Client: An asparagine on a helix of the flagellar secretion chaperone FliS, from an unclassified Candidatus Tectomicrobia, meets both the framework and CDR3 of my nanobody.

The target: MNARNSYAAYRDVGVKTASPVQLVVLLYEGAVKHIRKGEALLQGEDTFHEAAEHLLKAMGIITELAGVLKPHASPELARNLSGIYQYVLGLISKSLRERDPEALPEAAGIMESLGAAWREISQGAA

The starting binder: QVQLQESGGGLVQAGGSLRLSCAASGSVISKAILGWYRQAPGKQREFVAISIGDKNYYAGSVKGRFTISRDNAKNTVYLQMNSLEPEDTAVYYCNVIVGLSGYWGQGTQVTVSA

What surrounds it?

Consultant: That is target N80, which hydrogen-bonds with binder Y37, N95 and W104, numbering sequentially along each chain. The site is mostly helical, with CDR2 lying against target G109, I110, S113 and L114, and CDR3 reaching target L77 and W118. Every structure and binding change here is a computed prediction, with no experimental observation behind it.

Client: What about G53R/Y58I/L100M? In the binder, G53 has no lasting contact, the Y58 backbone hydrogen-bonds to target Y87, and L100 rests against target L77 and W118.

Consultant: Predicted binding is improved, so this becomes the reference, the design to beat. R53 forms a salt bridge with target E120, M100 meets target H72 and W118, and I58 only grazes target Y87 and E106. Binder W104 also reaches target R79. The charge pair may contribute, but the edits cannot be separated.

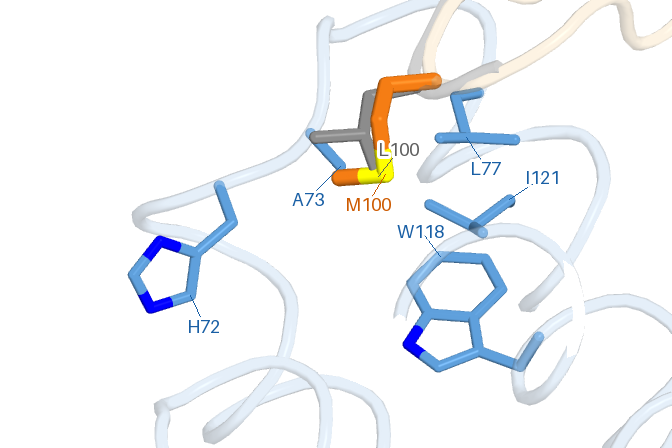
L100M near target H72, L77 and W118, with the old side chain gray, the new one orange and target residues blue. Only one of the repeated predictions is pictured each time, with dashes for its possible hydrogen bonds; the text follows the consensus of the predictions, so the two can differ.

Client: And L34V, in CDR1? The leucine makes no consistent contact with FliS.

Consultant: It is predicted to be neutral, and the reference stays. Valine makes none either, which probably explains why shortening the side chain matters so little.

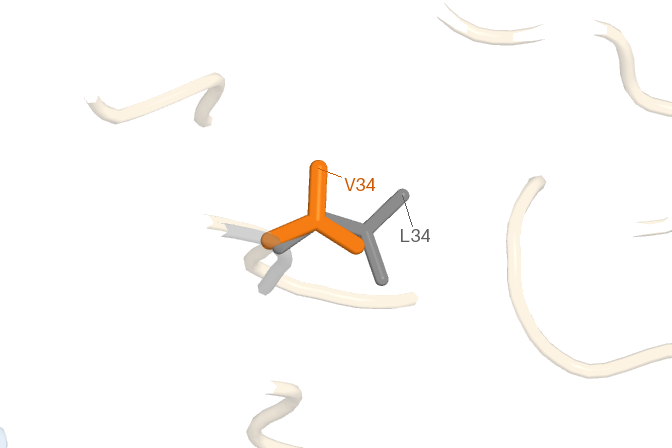
L34V, with no target residue near enough to draw.

Client: How does K55N/M100D fare? K55 brushes target S113, and M100 lies against target H72 and W118.

Consultant: A large predicted loss, with no reliable placement of the binder. Putting a carboxylate beside a tryptophan and other nonpolar groups could carry a desolvation cost, though K55N may share the blame.

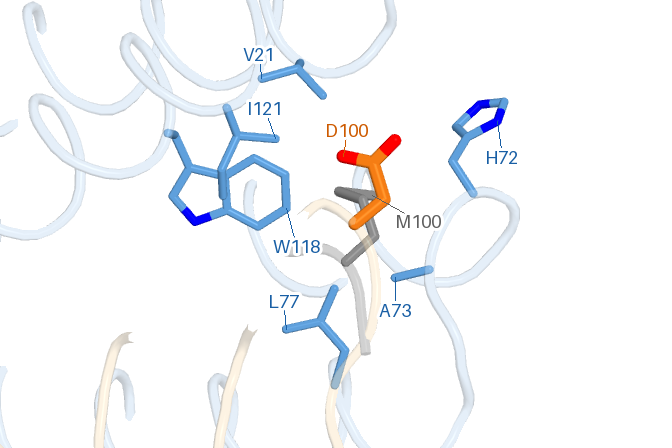
M100D amid target V21, H72, L77, W118 and I121.

Client: Suppose the edits are R53L/M100T. R53 pairs with target E120, and M100 touches target H72 and W118.

Consultant: The pair is predicted to stabilize the complex and becomes the reference. L53 settles against target A116, while T100 keeps the W118 contact. Binder F47 gains target I84, and binder W104 leaves target R79. The salt bridge is evidently dispensable, and a nonpolar contact with alanine may be a good substitute, although both edits changed at once.

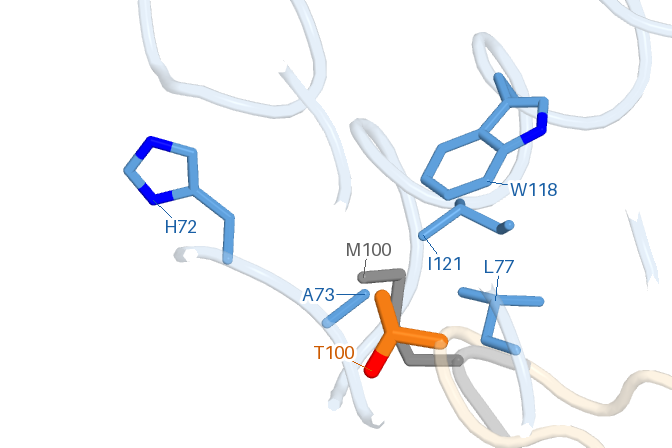
M100T beside target H72, L77, W118 and I121.

Client: What of I33V/G102A? I33 sits against target A117, while G102 skims target S74, E76, L77 and N80.

Consultant: Predicted binding is sharply reduced, and no dependable complex emerges. Valine might fall short of A117, or alanine might disturb a CDR3 shape that relies on glycine's flexibility.

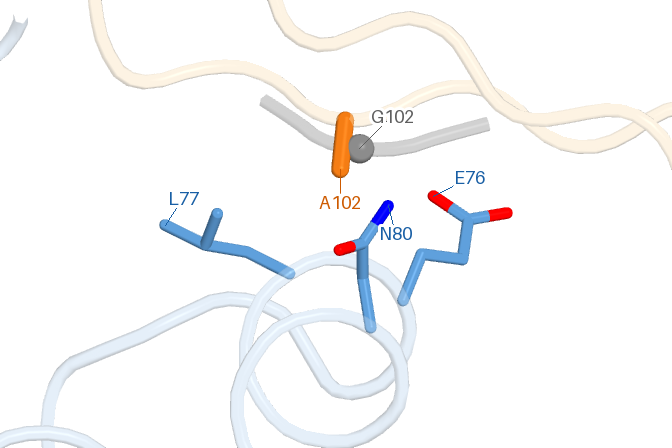
G102A with target E76, L77 and N80.

Client: And G102A in the combination L53G/G102A? L53 touches target A116, and G102 has the same glancing contacts.

Consultant: This is expected to hurt badly, again leaving the binding geometry uncertain. The shared G102A falls under suspicion, but L53G also removes the side chain that meets A116, so neither variant isolates it.

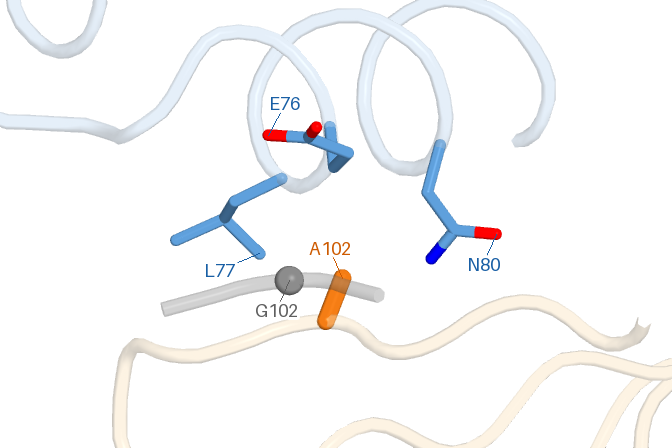
G102A next to target E76, L77 and N80.

Client: Consider L53S/I58Y/T100L, which restores the starting residues at 58 and 100. L53 contacts target A116, I58 grazes target Y87 and E106, and T100 touches target W118.

Consultant: It is predicted to be strongly deleterious. S53 and Y58 hold no lasting contacts, and binder F47 loses target I84. L100 reaches target V21, H72 and W118, so a wider reach there does not rescue the variant. Losing the nonpolar contact at A116 may be part of the cost.

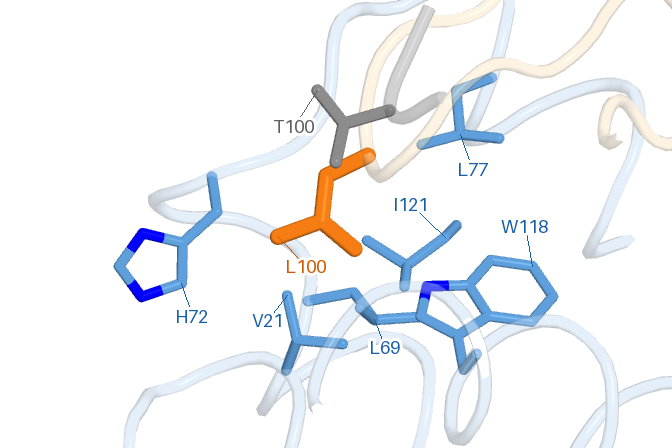
T100L among target V21, L69, H72, L77 and W118.

Client: What happens with I58P/Y103H? I58 is at the fringe of target Y87 and E106, and Y103 just brushes target N80.

Consultant: They are predicted to destabilize the complex severely. P58 keeps the faint contacts, H103 has none that persist, and binder K63 loses a salt bridge with target E106. Proline could distort the CDR2 backbone, but the direct contacts explain little of so large a drop.

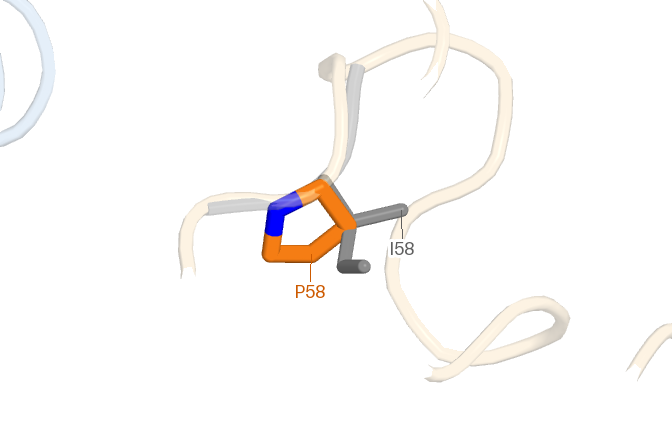
I58P, with no target residue within drawing range.

Client: How about D54G/T100L? D54 has no stable partner on FliS, and T100 rests on target W118.

Consultant: Predicted binding is reduced. G54 finds no partner either, L100 touches target L77 and W118, and binder F47 again loses target I84. The larger leucine may shift how the binder sits, or glycine may loosen CDR2.

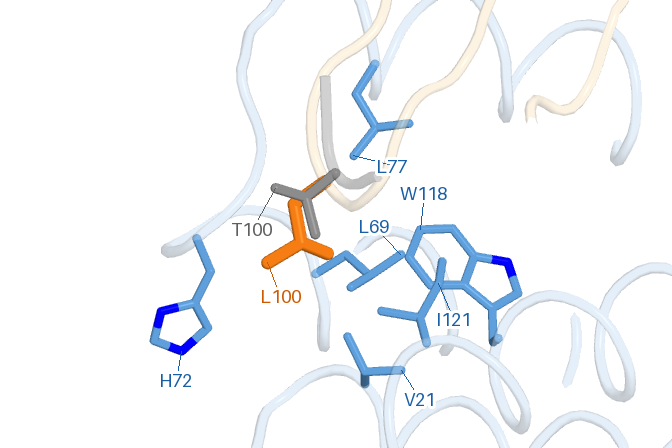
T100L facing target V21, H72, L77, W118 and I121.

Client: And T100M alone, changing the threonine that touches target W118?

Consultant: A predicted loss, so threonine stays. M100 still meets W118, but binder F47 parts from target I84. This single edit shows threonine is preferred in the current reference, perhaps because a compact side chain lets the rest of the interface sit better.

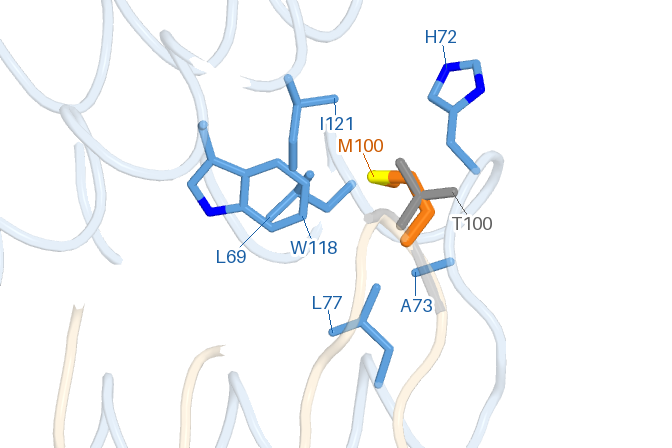
T100M near target L69, H72, L77 and W118.

Client: What about I58M/N95D/I97R? I58 skims target Y87 and E106, N95 hydrogen-bonds to target N80, and I97 lies against target L77 and N80.

Consultant: That is expected to hurt greatly, and the binder has no trustworthy position. Two charges arrive at a patch that held a neutral hydrogen bond and nonpolar packing. Burying them is a plausible cost, though no edit is tested alone.

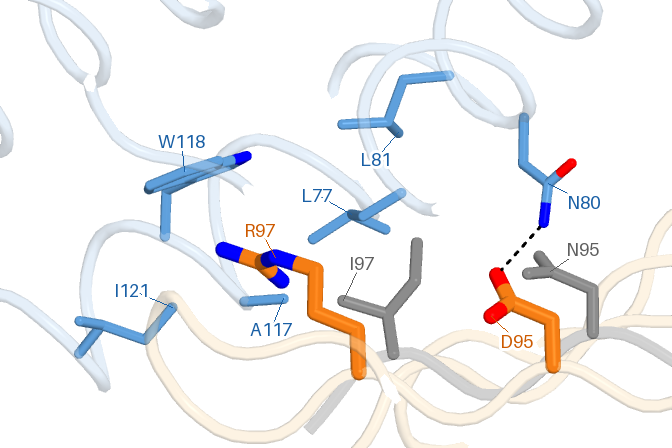
I97R and N95D with target L77, N80, L81 and W118.

Client: Take T100L/G102S. T100 contacts target W118, and G102 passes lightly over target S74, E76, L77 and N80.

Consultant: The predicted loss is large, with no convincing arrangement of the two proteins. Earlier variants carrying L100 did keep a defined complex, so serine at 102, or the combination, may be unsettling CDR3.

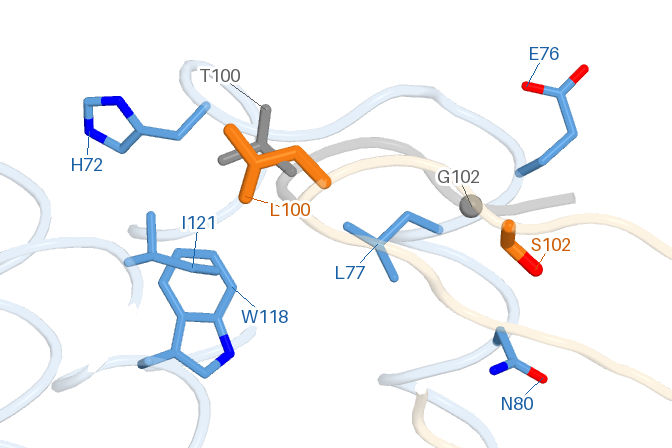
T100L and G102S beside target H72, E76, L77, N80 and W118.

Client: And Y57M/G102D? Y57 covers target G109, I110 and S113, hydrogen-bonding to S113 and the G109 backbone. G102 is close to target E76 and its neighbors.

Consultant: Predicted binding falls steeply, and the docking is unresolved. Methionine lacks both the hydroxyl and the flat ring that suit a helix face exposed by a glycine. Aspartate might also repel E76. Either could account for it.

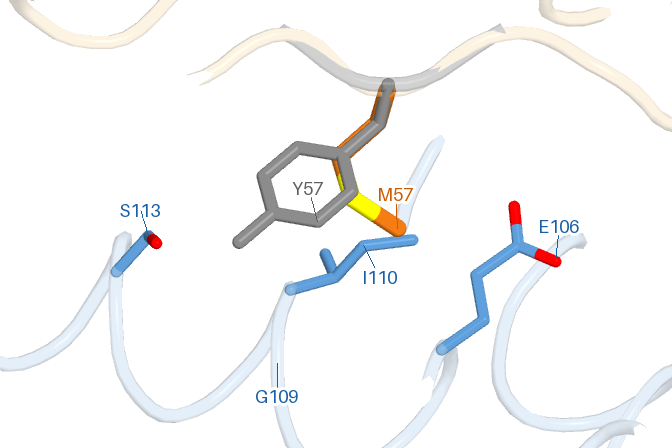
Y57M, overlaid on the reference pose, with target E106, G109, I110 and S113.

Client: What comes of L53P/N95S/G102V? L53 meets target A116, N95 hydrogen-bonds to target N80, and G102 lightly touches the target stretch from S74 to N80.

Consultant: The set is predicted to be highly deleterious and yields no credible binding mode. Proline and valine both restrict the backbone, possibly reshaping the loops, and serine may engage N80 less well. Their shares are unknown.

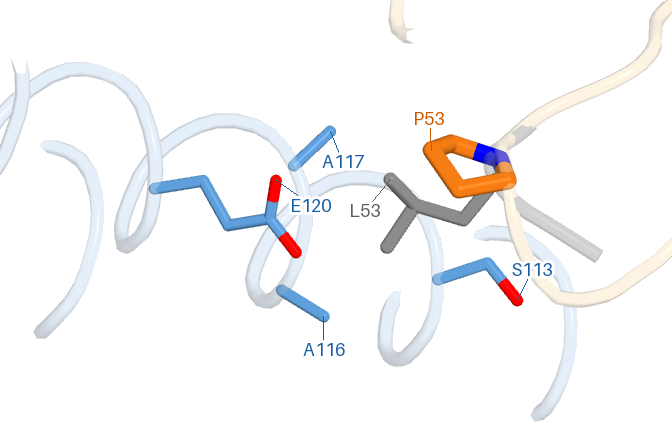
L53P, superposed on the reference pose, near target S113, A116, A117 and E120.

Client: How does A59L/S101I/G102L do? A59 sits against target Y87, S101 grazes target S74 and L77, and G102 grazes those plus target E76 and N80.

Consultant: It is predicted to destabilize the complex. L102 does nestle against E76, L77 and N80, so a side chain can fit there. However, L59 only skims Y87, and I101 has no lasting contact. Binder Y37 and G60 lose their hydrogen bonds to the target N80 backbone and Y87, respectively, and binder F47 loses target I84. The added bulk may pry the framework away.

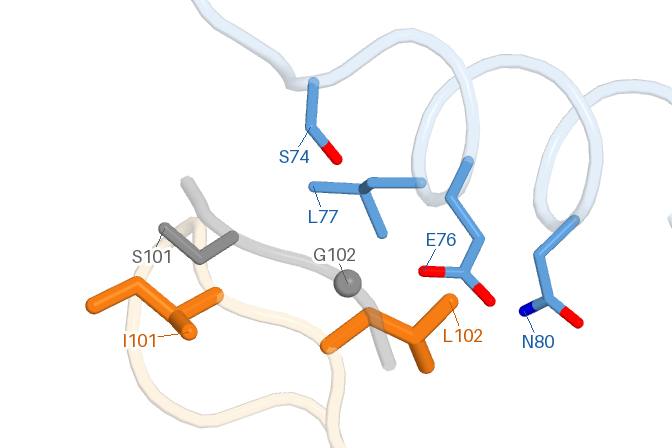
G102L and S101I alongside target S74, E76, L77 and N80.

Client: What about N95T? The asparagine presses against target N80 and hydrogen-bonds to it.

Consultant: This edit is predicted to be beneficial and gives the new reference. T95 preserves both interactions. Binder Y37 gains a hydrogen bond to the target I84 backbone, and binder W104 regains target R79. A compact, branched side chain that can still hydrogen-bond probably lets its neighbors settle against the helix.

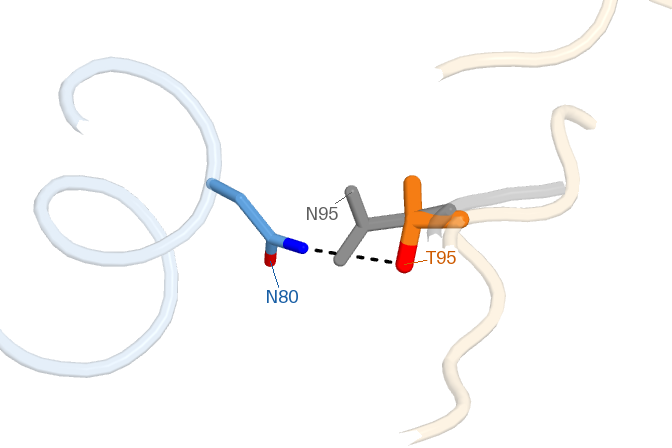
N95T next to target N80.

Client: And T100M with T95 in place? T100 still touches target W118.

Consultant: Predicted binding is essentially unchanged, so the reference keeps threonine. M100 holds the same W118 contact. Binder F47's contact with target I84 is not among the changes this time, and the earlier cost of methionine seems to depend on its surroundings.

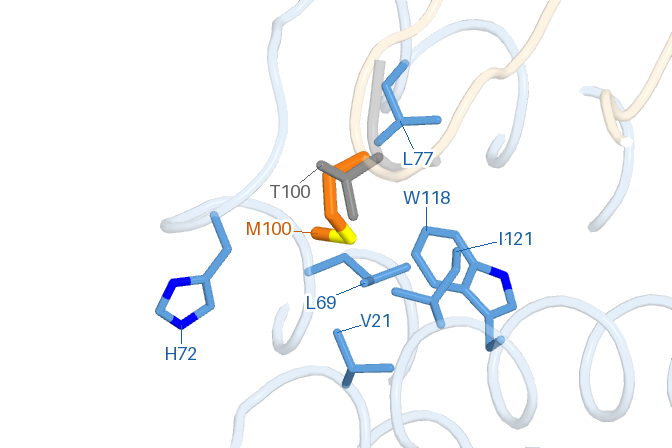
T100M with target V21, H72, L77, W118 and I121.

Client: What of I97Y/V98L/T100M? I97 fits against target L77, N80 and L81, V98 has no persistent contact, and T100 meets target W118.

Consultant: A large predicted loss, despite new contacts. Y97 hydrogen-bonds to N80 but gives up L81, and L98 stays out of contact. M100 meets target H72, A73 and W118. The binder backbone at 100 and 102 bonds to target S74, and binder W104 bonds to N80. Meanwhile, binder Y37 and T95 lose hydrogen bonds to N80, and Y37 loses its bond to the target I84 backbone. Since T100M alone is neutral here, the bulky tyrosine may be disrupting that network, though V98L is not cleared.

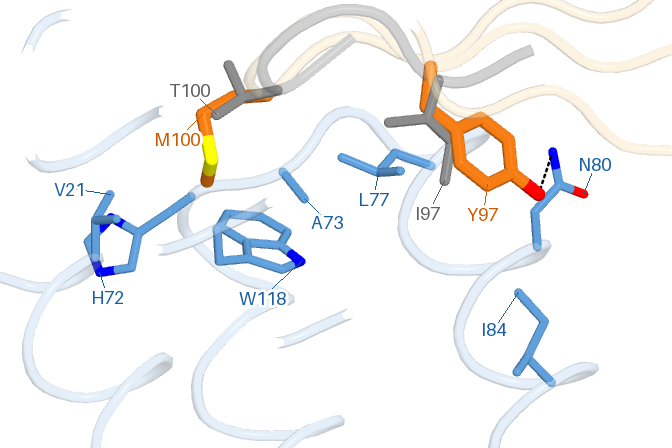
T100M and I97Y near target H72, A73, L77, N80 and W118.

Client: Which design comes out best overall?

Consultant: The one carrying G53L/Y58I/N95T/L100T, with a large predicted gain over the start and a confidently modelled interface.

Its sequence: QVQLQESGGGLVQAGGSLRLSCAASGSVISKAILGWYRQAPGKQREFVAISILDKNYIAGSVKGRFTISRDNAKNTVYLQMNSLEPEDTAVYYCTVIVGTSGYWGQGTQVTVSA

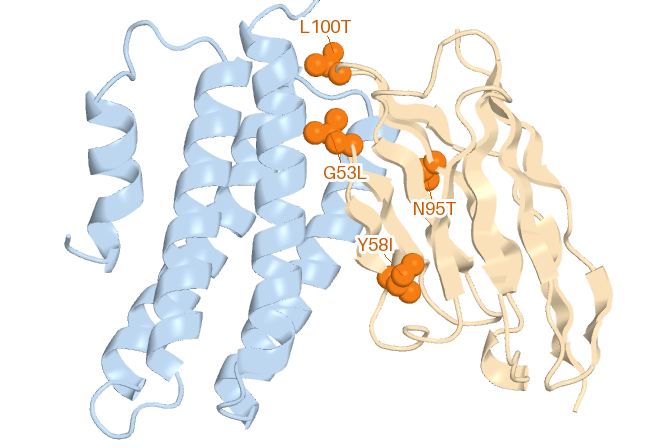
The whole final complex, target pale blue and binder pale orange, with side chains that differ from the start as orange spheres.

Client: So what does this target want from a binder?

Consultant: The predictions favor neutral hydrogen-bonding partners around target N80, namely binder Y37 and T95, with W104 alongside. Threonine at 95 is the only gain traced to a single edit. They also favor nonpolar side chains on the helices: binder I97 against target L77 and L81, I50 against I84, F47 and A59 against Y87, I52 against L114, L53 against A116, and I33 against A117. Binder Y57 supplies a ring and hydroxyl at target G109 and S113. Several of these are never varied, so their support is structural only. Beside target W118, compact threonine at binder 100 matches or beats methionine.

The predictions argue against charges at binder 95, 97 or 100, an aromatic ring at 97, proline in CDR2, and replacing G102, although all those edits come with others. Above all, they favor preserving the N80 network over adding contacts at its expense.